Antibody Fv design against a Chloroflexota RelE/ParE family toxin

Target, a type II toxin-antitoxin system RelE/ParE family toxin: MDDWEIESSPEVDAFIVDNAGLSDELIDAIETLKLTEGLPDIGAMEVEPNLFYWLTAGHIVIYRRVAEKKRVRLISIKPDD

Starting Fv: VH: QVQLVQSGAEVKKPGASVKVSCKASGYTSSRYLISWVRQAPGQGIEWMGWITLDGDSTNYAQKVQGRVTMTTDRSTSTAYMDLRSLRSDDTAVYYCARGLKGFSKDSPPRGWMDVWGQGTTVTVSS VL: DVVMTQSPLSLPVTLGQPASISCRSSQSLVDSNGSTRLNWFQQRPGQSPRRLIYKVSNRASGVPDRFSGSGSGTDFTLKISRVEAEDVGFYYCMQDLGKPFTFGGGTKVEIK

Folding the sequences together gives this model.
Amino acid sequence: MDDWEIESSPEVDAFIVDNAGLSDELIDAIETLKLTEGLPDIGAMEVEPNLFYWLTAGHIVIYRRVAEKKRVRLISIKPDD
Amino acid sequence: QVQLVQSGAEVKKPGASVKVSCKASGYTSSRYLISWVRQAPGQGIEWMGWITLDGDSTNYAQKVQGRVTMTTDRSTSTAYMDLRSLRSDDTAVYYCARGLKGFSKDSPPRGWMDVWGQGTTVTVSS
Amino acid sequence: DVVMTQSPLSLPVTLGQPASISCRSSQSLVDSNGSTRLNWFQQRPGQSPRRLIYKVSNRASGVPDRFSGSGSGTDFTLKISRVEAEDVGFYYCMQDLGKPFTFGGGTKVEIK
């Protein structure tokens, strides 16, 4: 009965929180992974089984999709430069 | 643009309650929190507590613990601060300001306060 | 609770001259990620506070470059390189390392 949720770490969250003041777009984009079940329509590449690199909101979001638990596990985020 | 719009001024007698609202517009995420602070006439800023916009987590300052309740209405993205058993020293301008709570339960919330409401004057007098 | 102590309480300045405001915390504001959780706010007469500086030295969007922040650990400074008439008001430091979030007592900047 669980919905899809985002899992994160203090380190990844610190990056998100400290950079959200420049753009709310990053937080909003990450939240959409709950709706797409970790499979966004555009910008994501599965580089290994269940490991994704996602270009969104001017960033590269790296995450694991853990479908059996309905979780998107954030690994790291960095600017798309 | 992201805005916080508060309810209008209130005049109350000692012993009454007041409920101040703070409507968040332009927000699409529940990862934000609302801090409530107050500023008595001619004085500095006192933090009263915070609530996450999803309503799941609250924290209250010790000075107002037991007299304050913070709630949200998720359908309207509105936070509420209900202060009971009012005293004359509760006379202040009350502000809401947004903060952030990340996705991890282990991440501490951050006050941040990059966006502030316009303030709500509450006057408590006999 | 983390106590934030500001000085001076009142700072009369001449237009075009620099101003400096000090803030000291009762404990280190460095978080587990190495970030220092010290913020500065401006409150113009009759207005809500607005954020000037976050994480010690980062200017918030729309804040003029005459405002700068510095410091580390427990000692922090806000500087205005050339005070303008619109800079009159109160300035507050605030820590968001931990709850309760706490503010300094404020510094009134006024034109002499």

The site was a mostly helical, acidic face of the toxin, where Asp13, Asp18, Asp24 and Glu31 lay beside a hydrophobic patch of Ile16, Val17, Ala20, Ile27, Ile30 and the strand residue Ile6. Antibody residues carry H: or L: for the heavy or light chain, and unprefixed residues belong to the target. Numbering is sequential along each chain. All structures and binding effects described here were computed, not measured.

1. H:Leu100Tyr helped predicted binding. In CDR-H3, the leucine had rested against Val17, Ala20 and Ile27. The tyrosine gave up Ala20, kept the other two, and reached Ile16 and Asp13, hydrogen-bonding to the latter. A ring with a polar tip probably suited this boundary between hydrophobic and acidic surface. H:Phe103 also gained contact with Ile27 and Leu74, and the mutant became the running best.

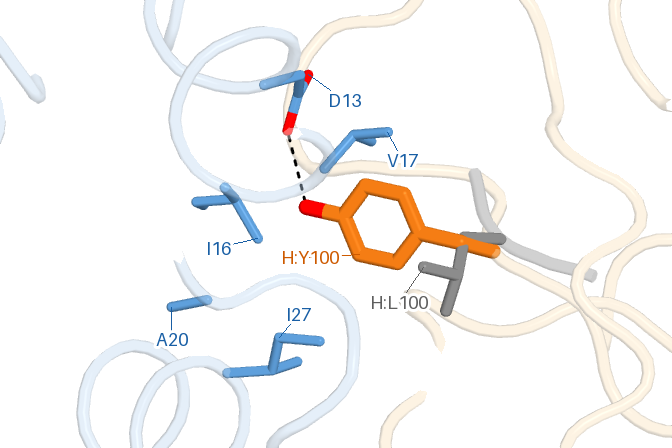
H:Leu100Tyr, with the old side chain gray, the new one orange, and target Asp13, Ile16, Val17, Ala20 and Ile27 blue. Only one of the repeated predictions is pictured each time, with dashes for its possible hydrogen bonds; a bond that most other predictions lack is treated as absent in the text.

2. Modelled engagement of the target by the L:Asp31Asn mutant waned. In CDR-L1, an acid close to the like-charged Asp18 became an amide hydrogen-bonded to it. That looked favorable locally, but H:Tyr100 lost its hydrogen bond and packing with Asp13, which may have outweighed the relief.

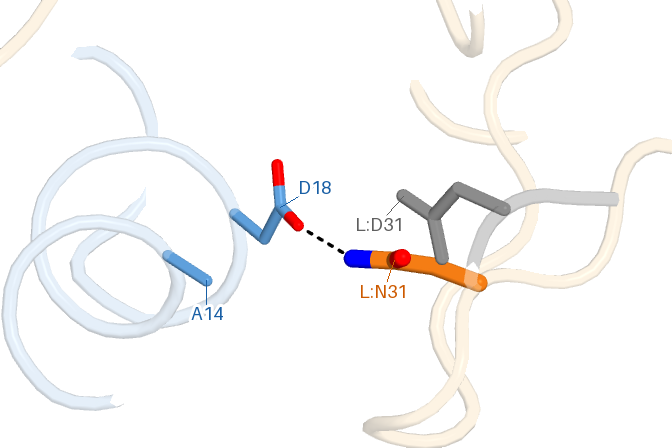
L:Asp31Asn, shown with target Ala14 and Asp18.

3. The computed reading on H:Arg31Asn was a probable loss in affinity. This CDR-H1 arginine had formed salt bridges with Glu5 and Glu31 and lain against Ile27. Asparagine offered only a hydrogen bond to Glu31. Escaping the nearby positive charge of Lys34 apparently did not repay the loss.

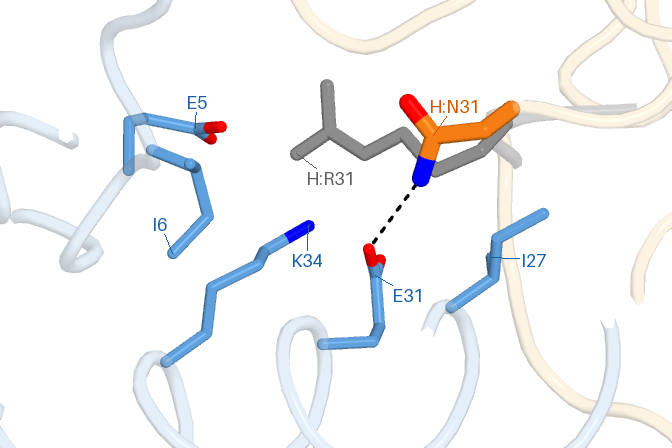
H:Arg31Asn, shown with target Glu5, Ile27, Glu31 and Lys34.

4. H:Ser107Asp hurt predicted binding badly. The CDR-H3 serine had sat against Asp13 and hydrogen-bonded to it. The mutant could not be placed reliably on the target, so repulsion between the two carboxylates was a plausible cause but only an inference.

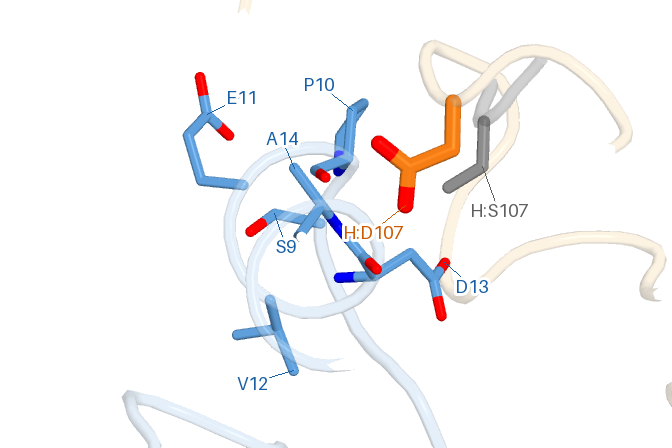
H:Ser107Asp, laid onto the earlier design's pose, with target Ser9 through Ala14.

5. Predicted engagement by the H:Ser107Glu mutant fell sharply. A longer acid in place of the serine also left the binding geometry unresolved. Extra reach seemed no remedy for putting a negative charge beside Asp13.

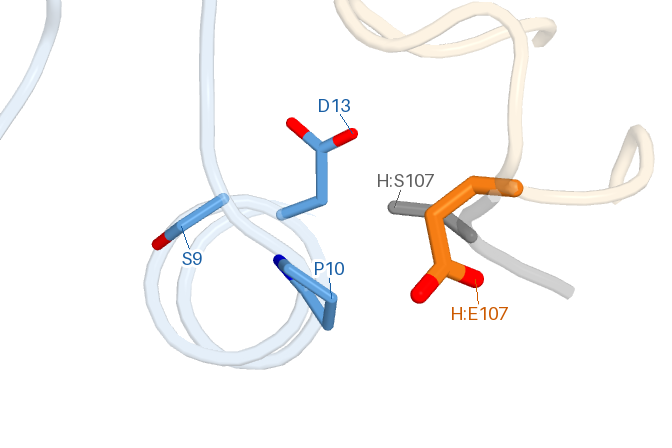
H:Ser107Glu, shown with target Ser9, Pro10 and Asp13.

6. For L:Arg37Ile, the prediction was a large gain in affinity. The CDR-L1 arginine's salt bridge with Asp18 disappeared, and isoleucine only grazed Val17. Elsewhere, H:Ser104 gained a hydrogen bond to the Ser8 backbone, H:Trp112 met Ile16, and framework residue L:Tyr54 met Ala20. Removing the long, charged side chain may have let the surrounding interface settle more closely. This mutant, which retained H:Leu100Tyr, became the running best.

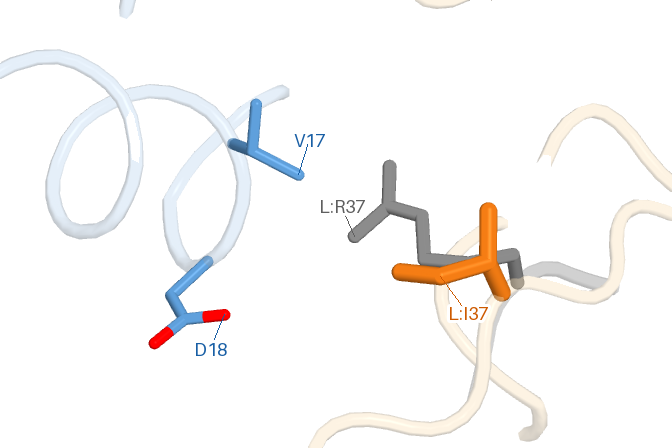
L:Arg37Ile, shown with target Val17 and Asp18.

7. H:Arg31Asn, now made on the new running best, greatly hurt modelled binding. Asparagine preserved the packing against Ile27 and Glu31 but replaced the Glu31 salt bridge with a hydrogen bond, suggesting that the charge mattered. H:Tyr100 also lost packing with Asp13 and Ile27, and H:Phe103 lost its backbone hydrogen bond to Asp13.

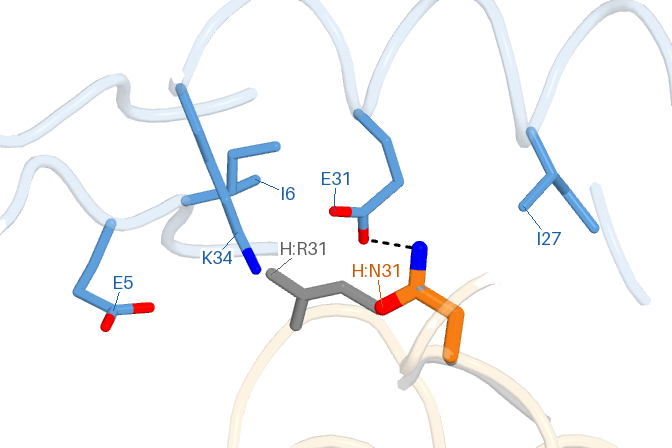
H:Arg31Asn, shown with target Glu5, Ile6, Ile27, Glu31 and Lys34.

8. Computed engagement by the H:Ser107Gly mutant dropped steeply. Without the serine hydroxyl, the position lost its hydrogen bond and merely brushed Pro10 and Asp13. H:Tyr100 let go of Asp13 too, and a new salt bridge from H:Arg110 to Asp18 did not compensate. Together with the two acidic replacements, this suggested that the serine's own bond was valuable.

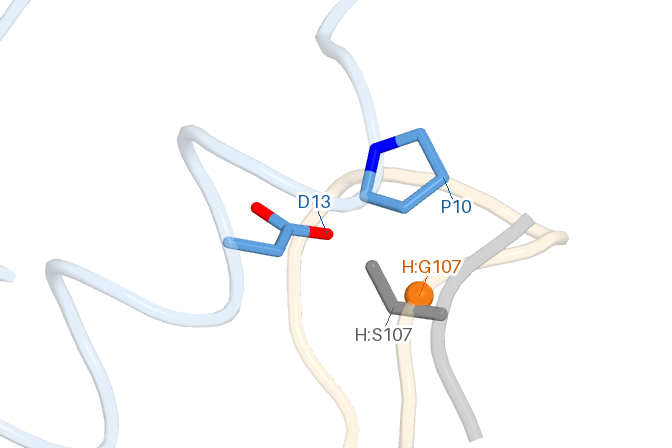
H:Ser107Gly, shown with target Pro10 and Asp13.

9. The modelled verdict on H:Ser29Phe was a large loss in affinity. The small CDR-H1 serine had fitted against Glu31, whereas phenylalanine found no lasting contact. Its neighbors H:Thr28 and H:Ser30 gained hydrogen bonds to Asp28 and Glu31, respectively, but H:Ser104 lost its bond to Ser8. The ring may have shifted the fit at the expense of CDR-H3.

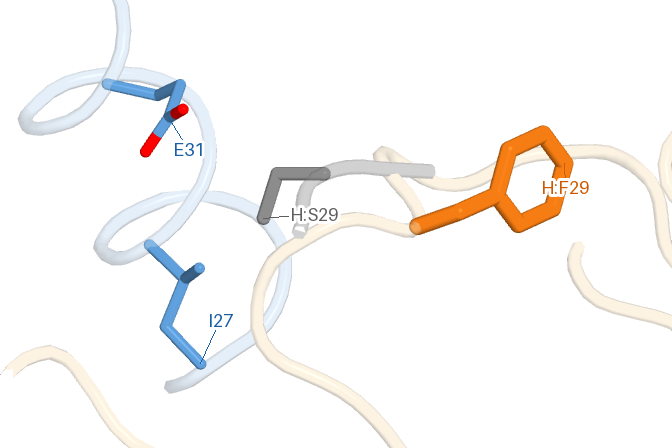
H:Ser29Phe, shown with target Ile27 and Glu31.

10. H:Ser29Glu set predicted binding far back. Glutamate gave up the serine's contact with Glu31 and found no stable partner, while the H:Ser104 bond to Ser8 and the H:Trp112 contact with Ile16 disappeared. Charge repulsion may have contributed, but a preference for a small residue would explain both mutations here.

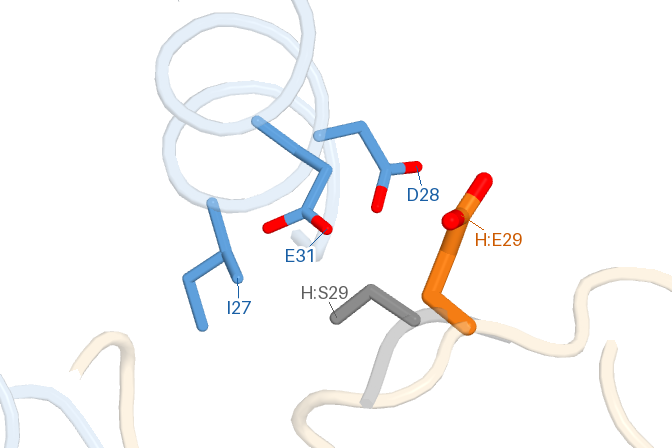
H:Ser29Glu, shown with target Ile27, Asp28 and Glu31.

11. Expected engagement by the H:Tyr32Lys mutant weakened greatly. The CDR-H1 tyrosine had both hydrogen-bonded to Asp24 and leaned on Ile27. Lysine made a salt bridge with Asp24 but left Ile27, and H:Tyr100 lost its hold on Asp13. A complementary charge was apparently no substitute for the ring and its hydroxyl.

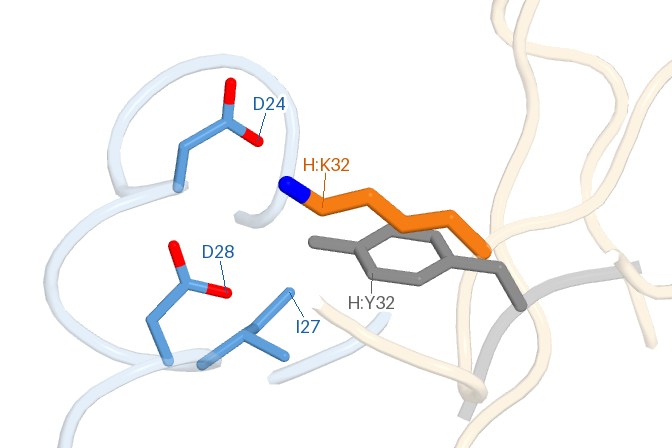
H:Tyr32Lys, shown with target Asp24, Ile27 and Asp28.

12. The reading on L:Asp31Asn, retried with L:Arg37Ile present, was a large predicted loss in affinity. The like-charge pairing with Asp18 was removed again, but this time the amide hardly reached that residue. H:Tyr100 lost packing with Asp13, as in mutant 2, and H:Ser104 lost its bond to Ser8, so the cost may have been indirect.

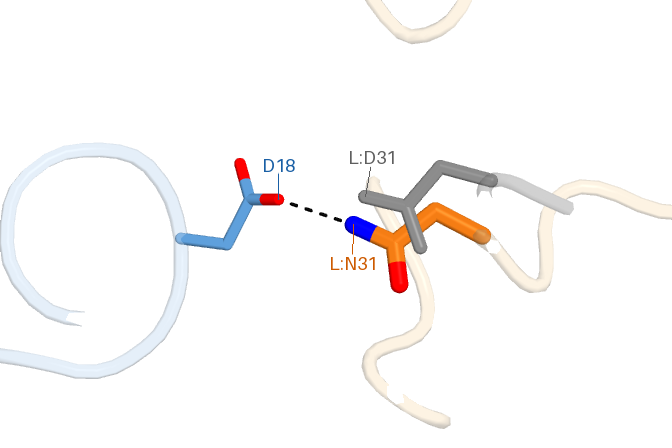
L:Asp31Asn, shown with target Asp18.

13. L:Ser35Asn hurt computed binding severely. Both serine and asparagine hydrogen-bonded to Asp18 from this CDR-L1 position, and nothing changed elsewhere. The contacts did not explain the result.

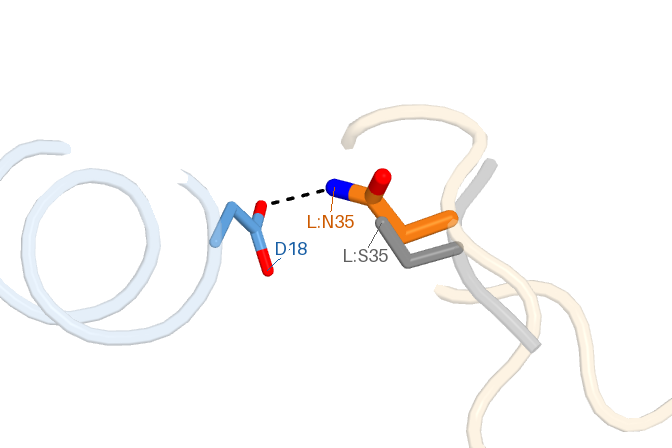
L:Ser35Asn, shown with target Asp18.

14. Modelled engagement by the H:Arg31Met mutant declined sharply. Methionine kept the arginine's contact with Ile27 but lost both the packing and the salt bridge with Glu31. H:Phe103, H:Ser104 and H:Trp112 also shed contacts. A long side chain without the positive charge seemed insufficient.

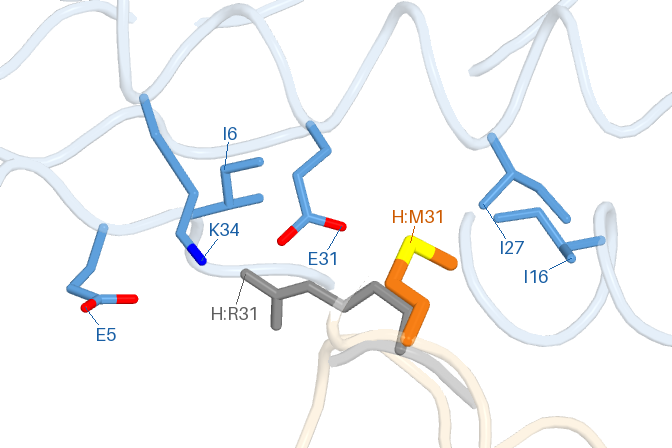
H:Arg31Met, shown with target Glu5, Ile6, Ile16, Ile27, Glu31 and Lys34.

15. For L:Asn33Asp, the computation pointed to much lower affinity. Either side chain only skimmed Ala14 from CDR-L1. However, H:Tyr100 lost packing with Asp13, H:Ser104 its bond to Ser8, and H:Arg110 its contact with Val17. Added negative charge facing an acidic surface may have unsettled the fit.

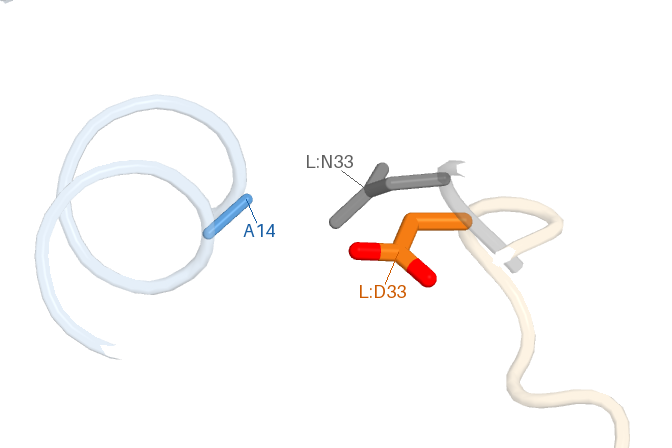
L:Asn33Asp, shown with target Ala14.

16. H:Arg31Tyr did major harm to predicted binding. The ring lay against Ile6 and Glu31, but the arginine's Ile27 contact and Glu31 salt bridge were gone. New hydrogen bonds from H:Ser29 and H:Ser30 to Glu31 did not make up the difference. As with asparagine and methionine, the missing charge was the likeliest cause.

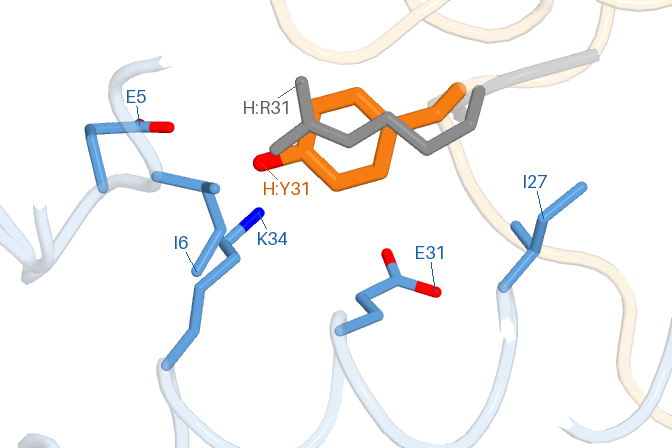
H:Arg31Tyr, shown with target Glu5, Ile6, Ile27, Glu31 and Lys34.

The best design overall was mutant 6, H:Leu100Tyr + L:Arg37Ile, which was predicted to bind far better than the starting Fv. No other mutation was carried forward.

Final Fv: VH: QVQLVQSGAEVKKPGASVKVSCKASGYTSSRYLISWVRQAPGQGIEWMGWITLDGDSTNYAQKVQGRVTMTTDRSTSTAYMDLRSLRSDDTAVYYCARGYKGFSKDSPPRGWMDVWGQGTTVTVSS VL: DVVMTQSPLSLPVTLGQPASISCRSSQSLVDSNGSTILNWFQQRPGQSPRRLIYKVSNRASGVPDRFSGSGSGTDFTLKISRVEAEDVGFYYCMQDLGKPFTFGGGTKVEIK

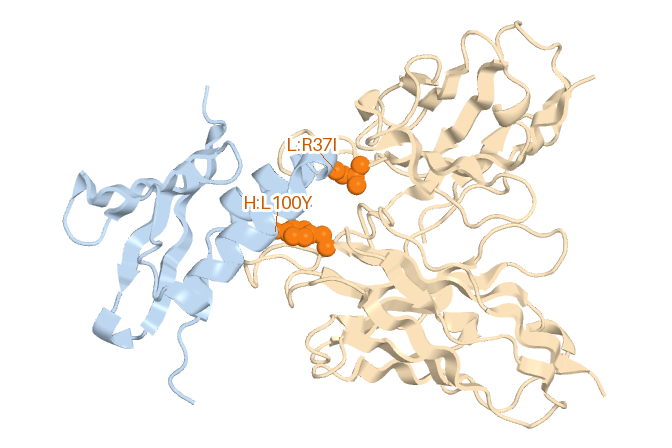
The whole final complex, with the target pale blue, the binder pale orange, and the H:Leu100Tyr + L:Arg37Ile side chains as orange spheres.

The predictions favored a binder that covered the hydrophobic patch with CDR-H3 aromatics and met Asp13 with neutral hydrogen bonds. H:Tyr100 did both, and H:Ser107 supplied a small hydroxyl beside Asp13. H:Phe103 and H:Trp112 packed across the patch, H:Ser104 bonded to Ser8 and Asp13, and H:Arg98 paired with Asp24, although these four were never mutated. In CDR-H1, the preferred side chains were a small one at H:29, a long positive one at H:31 for Glu31, and a tyrosine at H:32 spanning Asp24 and Ile27. On the light chain, the predictions favored isoleucine over arginine at L:37, with L:Asp31, L:Asn33 and L:Ser35 left in place.

They disfavored acids or glycine at H:107, larger residues at H:29, neutral replacements at H:31, lysine at H:32 and an acid at L:33. Despite the acidic surface, better local charge pairing was an unreliable guide, and both predicted gains came with added hydrophobic packing and a new hydrogen bond from CDR-H3.